# Reading a minibinder interface on a tRNA methyltransferase

An arginine stands on a target helix just beyond a loop rich in proline and acidic residues, with a charged tip at the end of a long carbon stem. It belongs to tRNA (guanine-N(7)-)-methyltransferase from Myxococcia, and the sequence used here may be one domain of that protein.

Target sequence: MIFSIEDDAPIVRDLLPDWRARFGEAGGRLELEIGCGHGGFALGFARAFPERALVGIEQRRKFAAELAAKGARHGLSNLLVLNGDARLLAPRLFAAGSLAAIHVHFPDPWWKRRHHRRRLVDDRMSALLLGLLAPGGVLDFRTDVERYAREAVVRLEEVGFRNAAGPGRFAEAAPDEIPSTRERRYLASGEPVWRLRLVKA

The starting minibinder, 84 residues long: GNEEFEKFIKKMEEALKALKDIVKDNPKLKRMYDILKKQFDLFKAMFAKYKAKGGKDKAESKDLADFADAVATLLIRLIKAILK

All structures and outcomes here are predictions, with no binding experiment behind them.

That arginine is the target's Arg184. The site also includes nearby Leu187, the loop from Glu172 to Pro179, a patch formed by Arg47, Ala48 and Phe49, and a helix bearing Lys70, Arg73 and His74. The binder meets this surface with its second and third helices. Each step makes one or more replacements in the parent sequence, meaning the best design up to that point.

## 1. What does F67Q do?

F67Q scores far below the parent sequence and is dropped. Phe67, on the binder's third helix, lies against the target's Arg47, and with glutamine there the binder has no reliable modelled pose. An aromatic ring gives arginine a broad, flat face to rest on, which a flexible polar amide probably cannot supply.

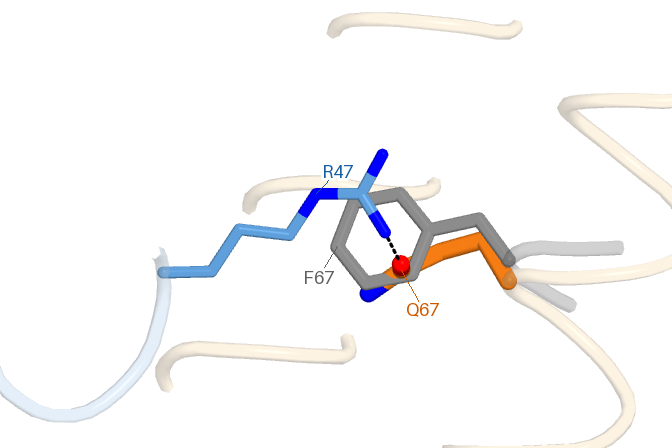
F67Q beside the target's Arg47, with the old side chain in gray, the new one in orange and the target in blue. The close-ups each come from a single predicted structure, whose polar contacts are dashed; only those that persist from model to model count as bonds in the text.

## 2. How does T73E+R77G fare?

T73E+R77G brings a large predicted loss, so the parent sequence stays. On the binder's third helix, Thr73 touches the target's Pro179 and Arg184, while Arg77 forms a salt bridge with Glu177 and leans on Leu187. The variant cannot be placed with confidence. Glutamate may be too long or too charged for position 73, and glycine removes a side chain while tending to loosen a helix, but the effects cannot be separated.

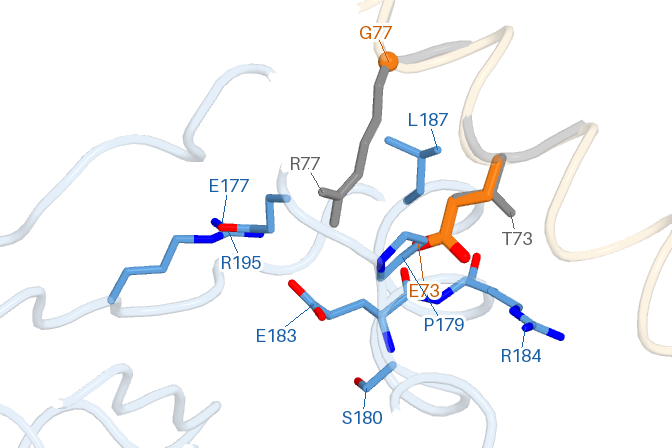
T73E+R77G laid onto the earlier design's pose, near the target's Glu177, Pro179, Arg184 and Leu187.

## 3. What happens with R77Q?

R77Q on its own scores far below the parent sequence and is set aside. Glutamine suits a helix, but it lacks the charge with which the binder's Arg77 pairs with the target's Glu177. No dependable pose emerges, which suggests that the interface, as it stands here, has too little other support to spare the arginine.

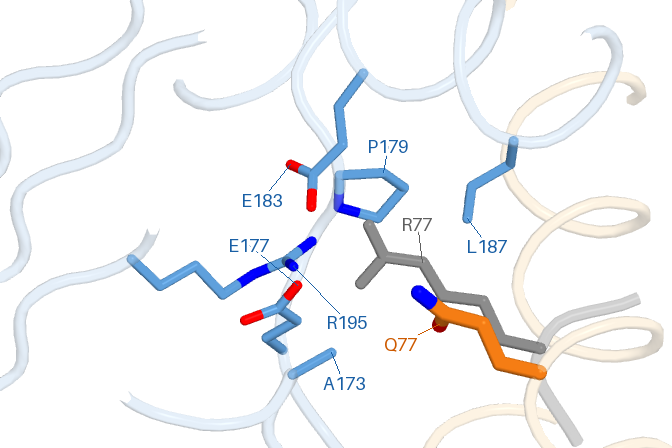
R77Q among target residues including Glu177, Pro179 and Leu187.

## 4. What is the effect of K84N?

With K84N the design scores about level, and the parent sequence is retained. Lys84, the binder's last residue, forms a salt bridge with the target's Glu172, whereas asparagine finds no lasting partner. A charge pair at a chain end may be worth little, since such ends are often mobile and surrounded by water.

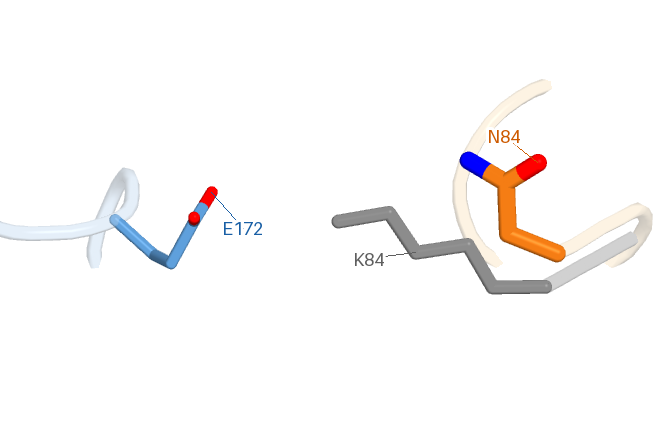
K84N next to the target's Glu172.

## 5. Where does D63Q+F67D land?

A large predicted loss follows D63Q+F67D, and neither replacement is kept. The binder's Asp63 pairs with the target's Arg73 and both touches and hydrogen-bonds to His74; one turn along, Phe67 rests against Arg47. The variant has no trustworthy placement. Aspartate might seem a natural partner for Arg47, but the result fits the idea from step 1 that the ring matters. Removing the charge at position 63 may add to the cost.

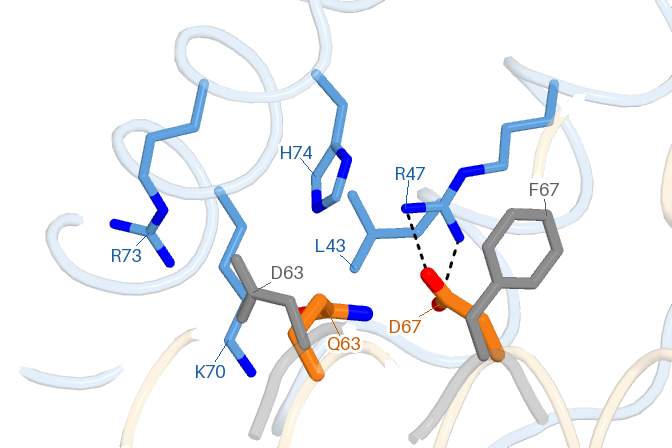
D63Q+F67D with the target's Arg47, Arg73 and His74.

## 6. What comes of R31K+L42E?

R31K+L42E leaves the prediction essentially unchanged and is not adopted. On the binder's second helix, Lys31 does what Arg31 does, touching the target's Pro175 and Asp176 and forming a salt bridge with the latter. Glu42 gives up the contact of Leu42 with the target's Arg47, and the binder's Gln39 loses its hydrogen bond to that arginine. Those contacts seem dispensable here, although the two replacements could be offsetting each other.

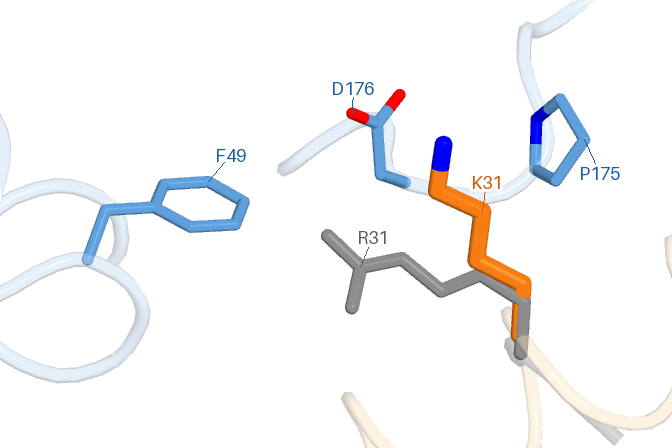
R31K beside the target's Phe49, Pro175 and Asp176.

## 7. How does R31G compare?

R31G falls far below the parent sequence and is discarded. Glycine has no side chain to take over the contacts of Arg31 with the target's Pro175 and Asp176, and the binder's position becomes uncertain. Since lysine appears tolerated, the likely causes are the missing long, positive side chain, a less stable second helix, or both.

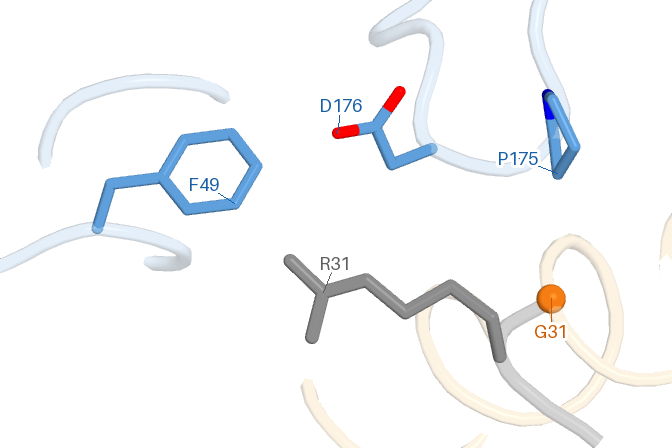
R31G with the target's Phe49, Pro175 and Asp176.

## 8. What does I35F+R77Q do?

I35F+R77Q gives a large predicted gain and becomes the parent sequence. On the binder's second helix, Ile35 touches the target's Phe49 and Asp176; Phe35 keeps both and also reaches Ala48 and Ile178. Gln77 still leans on the target's Leu187 but has no salt bridge to Glu177. Elsewhere, the binder's Arg31 loses its packing and salt bridge with Asp176, and its Lys38 no longer rests on Ala48.

Because R77Q alone is a large predicted loss in step 3, the gain can be traced to Phe35. The larger ring probably fills the space between the Phe49 patch and the loop well enough to make the lost salt bridges unnecessary.

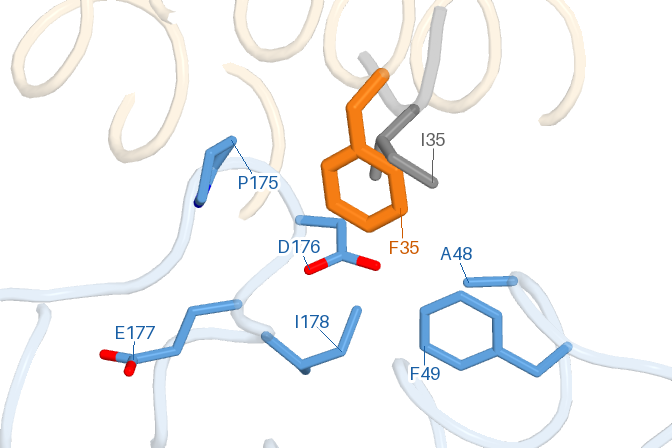
I35F among the target's Ala48, Phe49, Asp176 and Ile178.

## 9. What happens with T73S?

T73S scores above the parent sequence and is carried forward. In the parent, the binder's Thr73 touches the target's Pro179, Arg184 and Leu187, while Ser73 here touches only Arg184. New contacts appear along the third helix: Ala59 meets the target's Arg73, Asp66 forms a salt bridge with Arg184, and Lys80 hydrogen-bonds to the backbone of Leu187. Removing one methyl group may let the whole helix settle more comfortably.

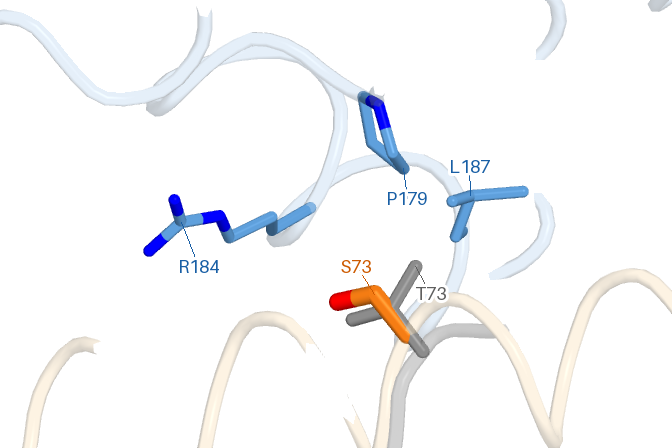
T73S near the target's Pro179, Arg184 and Leu187.

## 10. How does E60D+D66I fare?

The result of E60D+D66I is a large predicted loss, and the parent sequence stands. The binder's Glu60 lies against the target's Arg73, and Asp66 holds Arg184 through a salt bridge and a backbone hydrogen bond. No convincing pose is found for the variant. Isoleucine cannot pair with a charge, which is a plausible cause, though the shorter acid at position 60 may contribute.

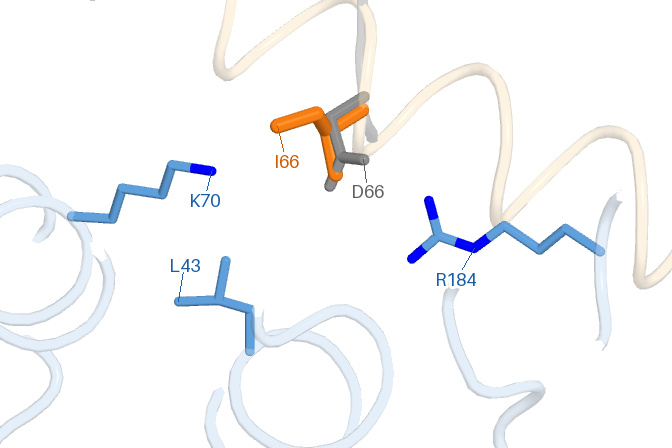
D66I laid onto the earlier design's pose, with the target's Leu43, Lys70 and Arg184.

## 11. Where does A59D+D69E land?

A59D+D69E lands above the parent sequence and takes its place. The binder's Asp59 keeps the contact that alanine makes with the target's Arg73 and adds a salt bridge. Glu69 preserves the salt bridge of Asp69 with the target's Arg184 and, being one carbon longer, also lies against that residue. Both changes suit an arginine partner, and this step does not show how they share the gain.

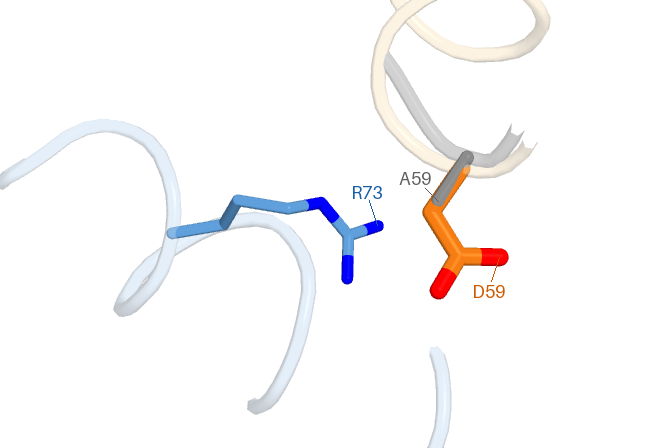
A59D facing the target's Arg73.

## 12. What is the effect of E69D+A70R?

E69D+A70R scores far below the parent sequence and is rejected. The first replacement shortens the acid paired with the target's Arg184. The second puts a long, positive side chain where the binder's Ala70 only grazes the target's Arg47 and Arg184. The binder can no longer be placed reliably. Earlier parents accommodate Asp69, so crowding and repulsion from Arg70 are the likelier explanation, though it is not tested alone.

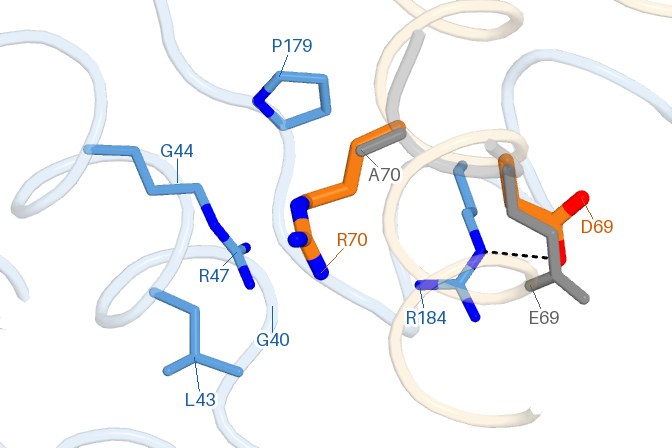
E69D+A70R with target residues including Arg47, Pro179 and Arg184.

## 13. What comes of R31Y+D66W?

R31Y+D66W produces a large predicted loss and goes no further. In the parent sequence, Arg31 touches only the target's Pro175, while Asp66 pairs with Arg184. With two aromatic side chains in their place, the modelled pose is unreliable. As in step 10, a hydrophobic residue displaces the acid at position 66, which points toward a need for that charge, but both variants carry a second change.

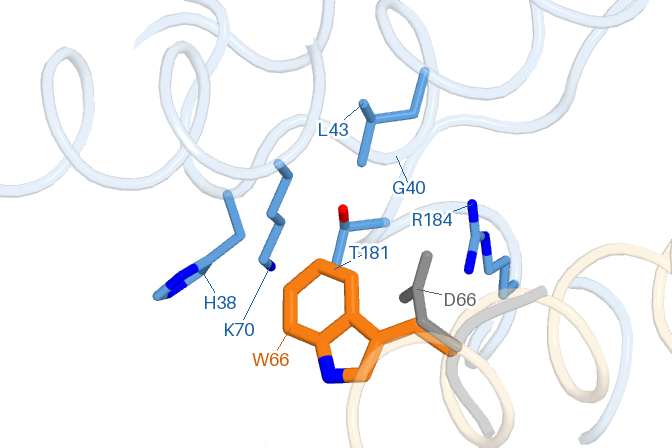
D66W among target residues including Leu43, Lys70 and Arg184.

## 14. How does R31K compare?

R31K scores on a par with the parent sequence, which keeps its arginine. Either side chain rests on the target's Pro175. Both offer a long carbon stem and a positive tip, so the particular head group of arginine seems unimportant here.

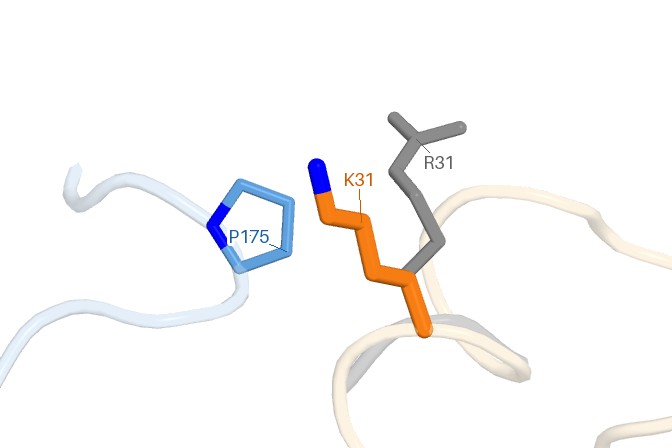
R31K against the target's Pro175.

## 15. What does M32I+E60Q do?

With M32I+E60Q the design drops far below the parent sequence, and the pair is left behind. The binder's Met32 sits against the target's Pro175, while Glu60 now only brushes Arg73. The variant yields no dependable pose. Branched isoleucine may fit the proline less well than flexible methionine, and glutamine removes a negative charge near an arginine. The contacts do not settle which matters more.

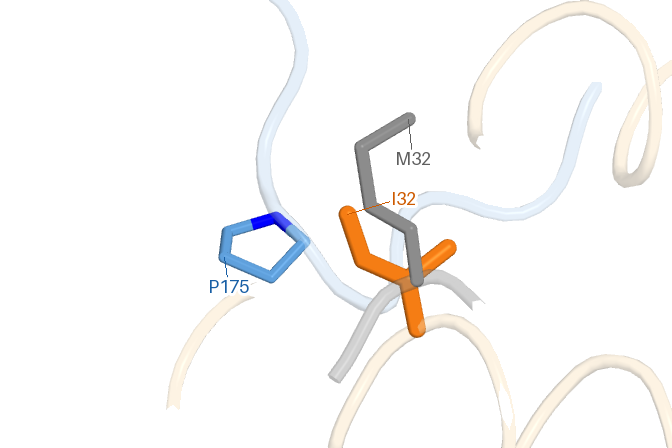
M32I beside the target's Pro175.

## 16. What happens with D57N+D59A?

D57N+D59A is a large predicted loss, so the parent sequence remains. Position 57, in a binder loop, has no consistent target contact as either residue. Ala59 loses the salt bridge of Asp59 and only skims the target's Arg73, while the binder's Gln77 picks up a contact with Leu187. The missing charge pair probably matters, but it may not explain so large a drop, since earlier parents also carry Ala59. Asp57 could help through overall charge or loop shape.

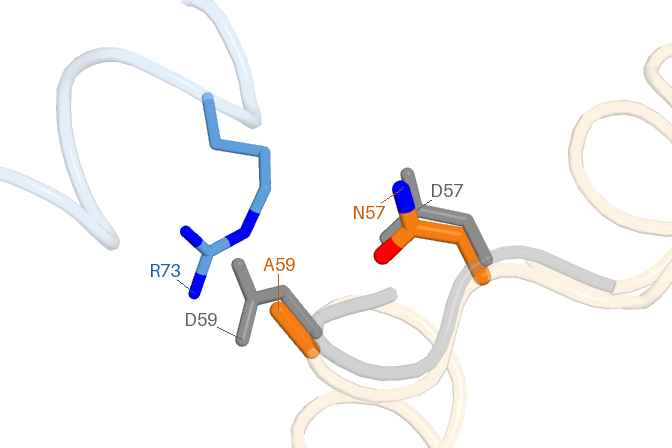
D57N+D59A near the target's Arg73.

## What the target wants from a binder

The best design overall comes from step 11. It carries I35F+A59D+D69E+T73S+R77Q, scores far above the start and has a confidently predicted interface.

Final sequence: GNEEFEKFIKKMEEALKALKDIVKDNPKLKRMYDFLKKQFDLFKAMFAKYKAKGGKDKDESKDLADFAEAVASLLIQLIKAILK

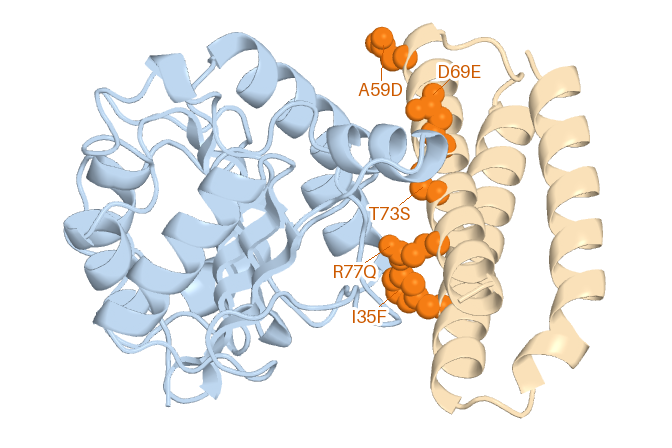
The whole final complex, with the target in pale blue, the binder in pale orange and the side chains that differ from the start as orange spheres.

The predictions favor two aromatic anchors on the binder: Phe35 against the target's Ala48, Phe49, Asp176 and Ile178, and Phe67 against Arg47. They also favor long, flexible side chains beside the target's Pro175, with arginine or lysine at binder position 31 and, less certainly, methionine at 32.

Along the binder's third helix, the preferred pattern is a row of acids, with Asp59 and Asp63 facing the target's Arg73, and Asp66 and Glu69 facing Arg184. This evidence comes from paired replacements, so the pattern is firmer than any single assignment. Small residues suit binder positions 70 and 73, where alanine and serine appear to leave room for Arg184.

The predictions argue against glycine at these helical contacts, polar substitutes for Phe67, removal of the acids, and long charged side chains at 70 or 73. The terminal salt bridge from Lys84 appears optional, while giving up Arg77 is tolerated only in the designs that carry Phe35.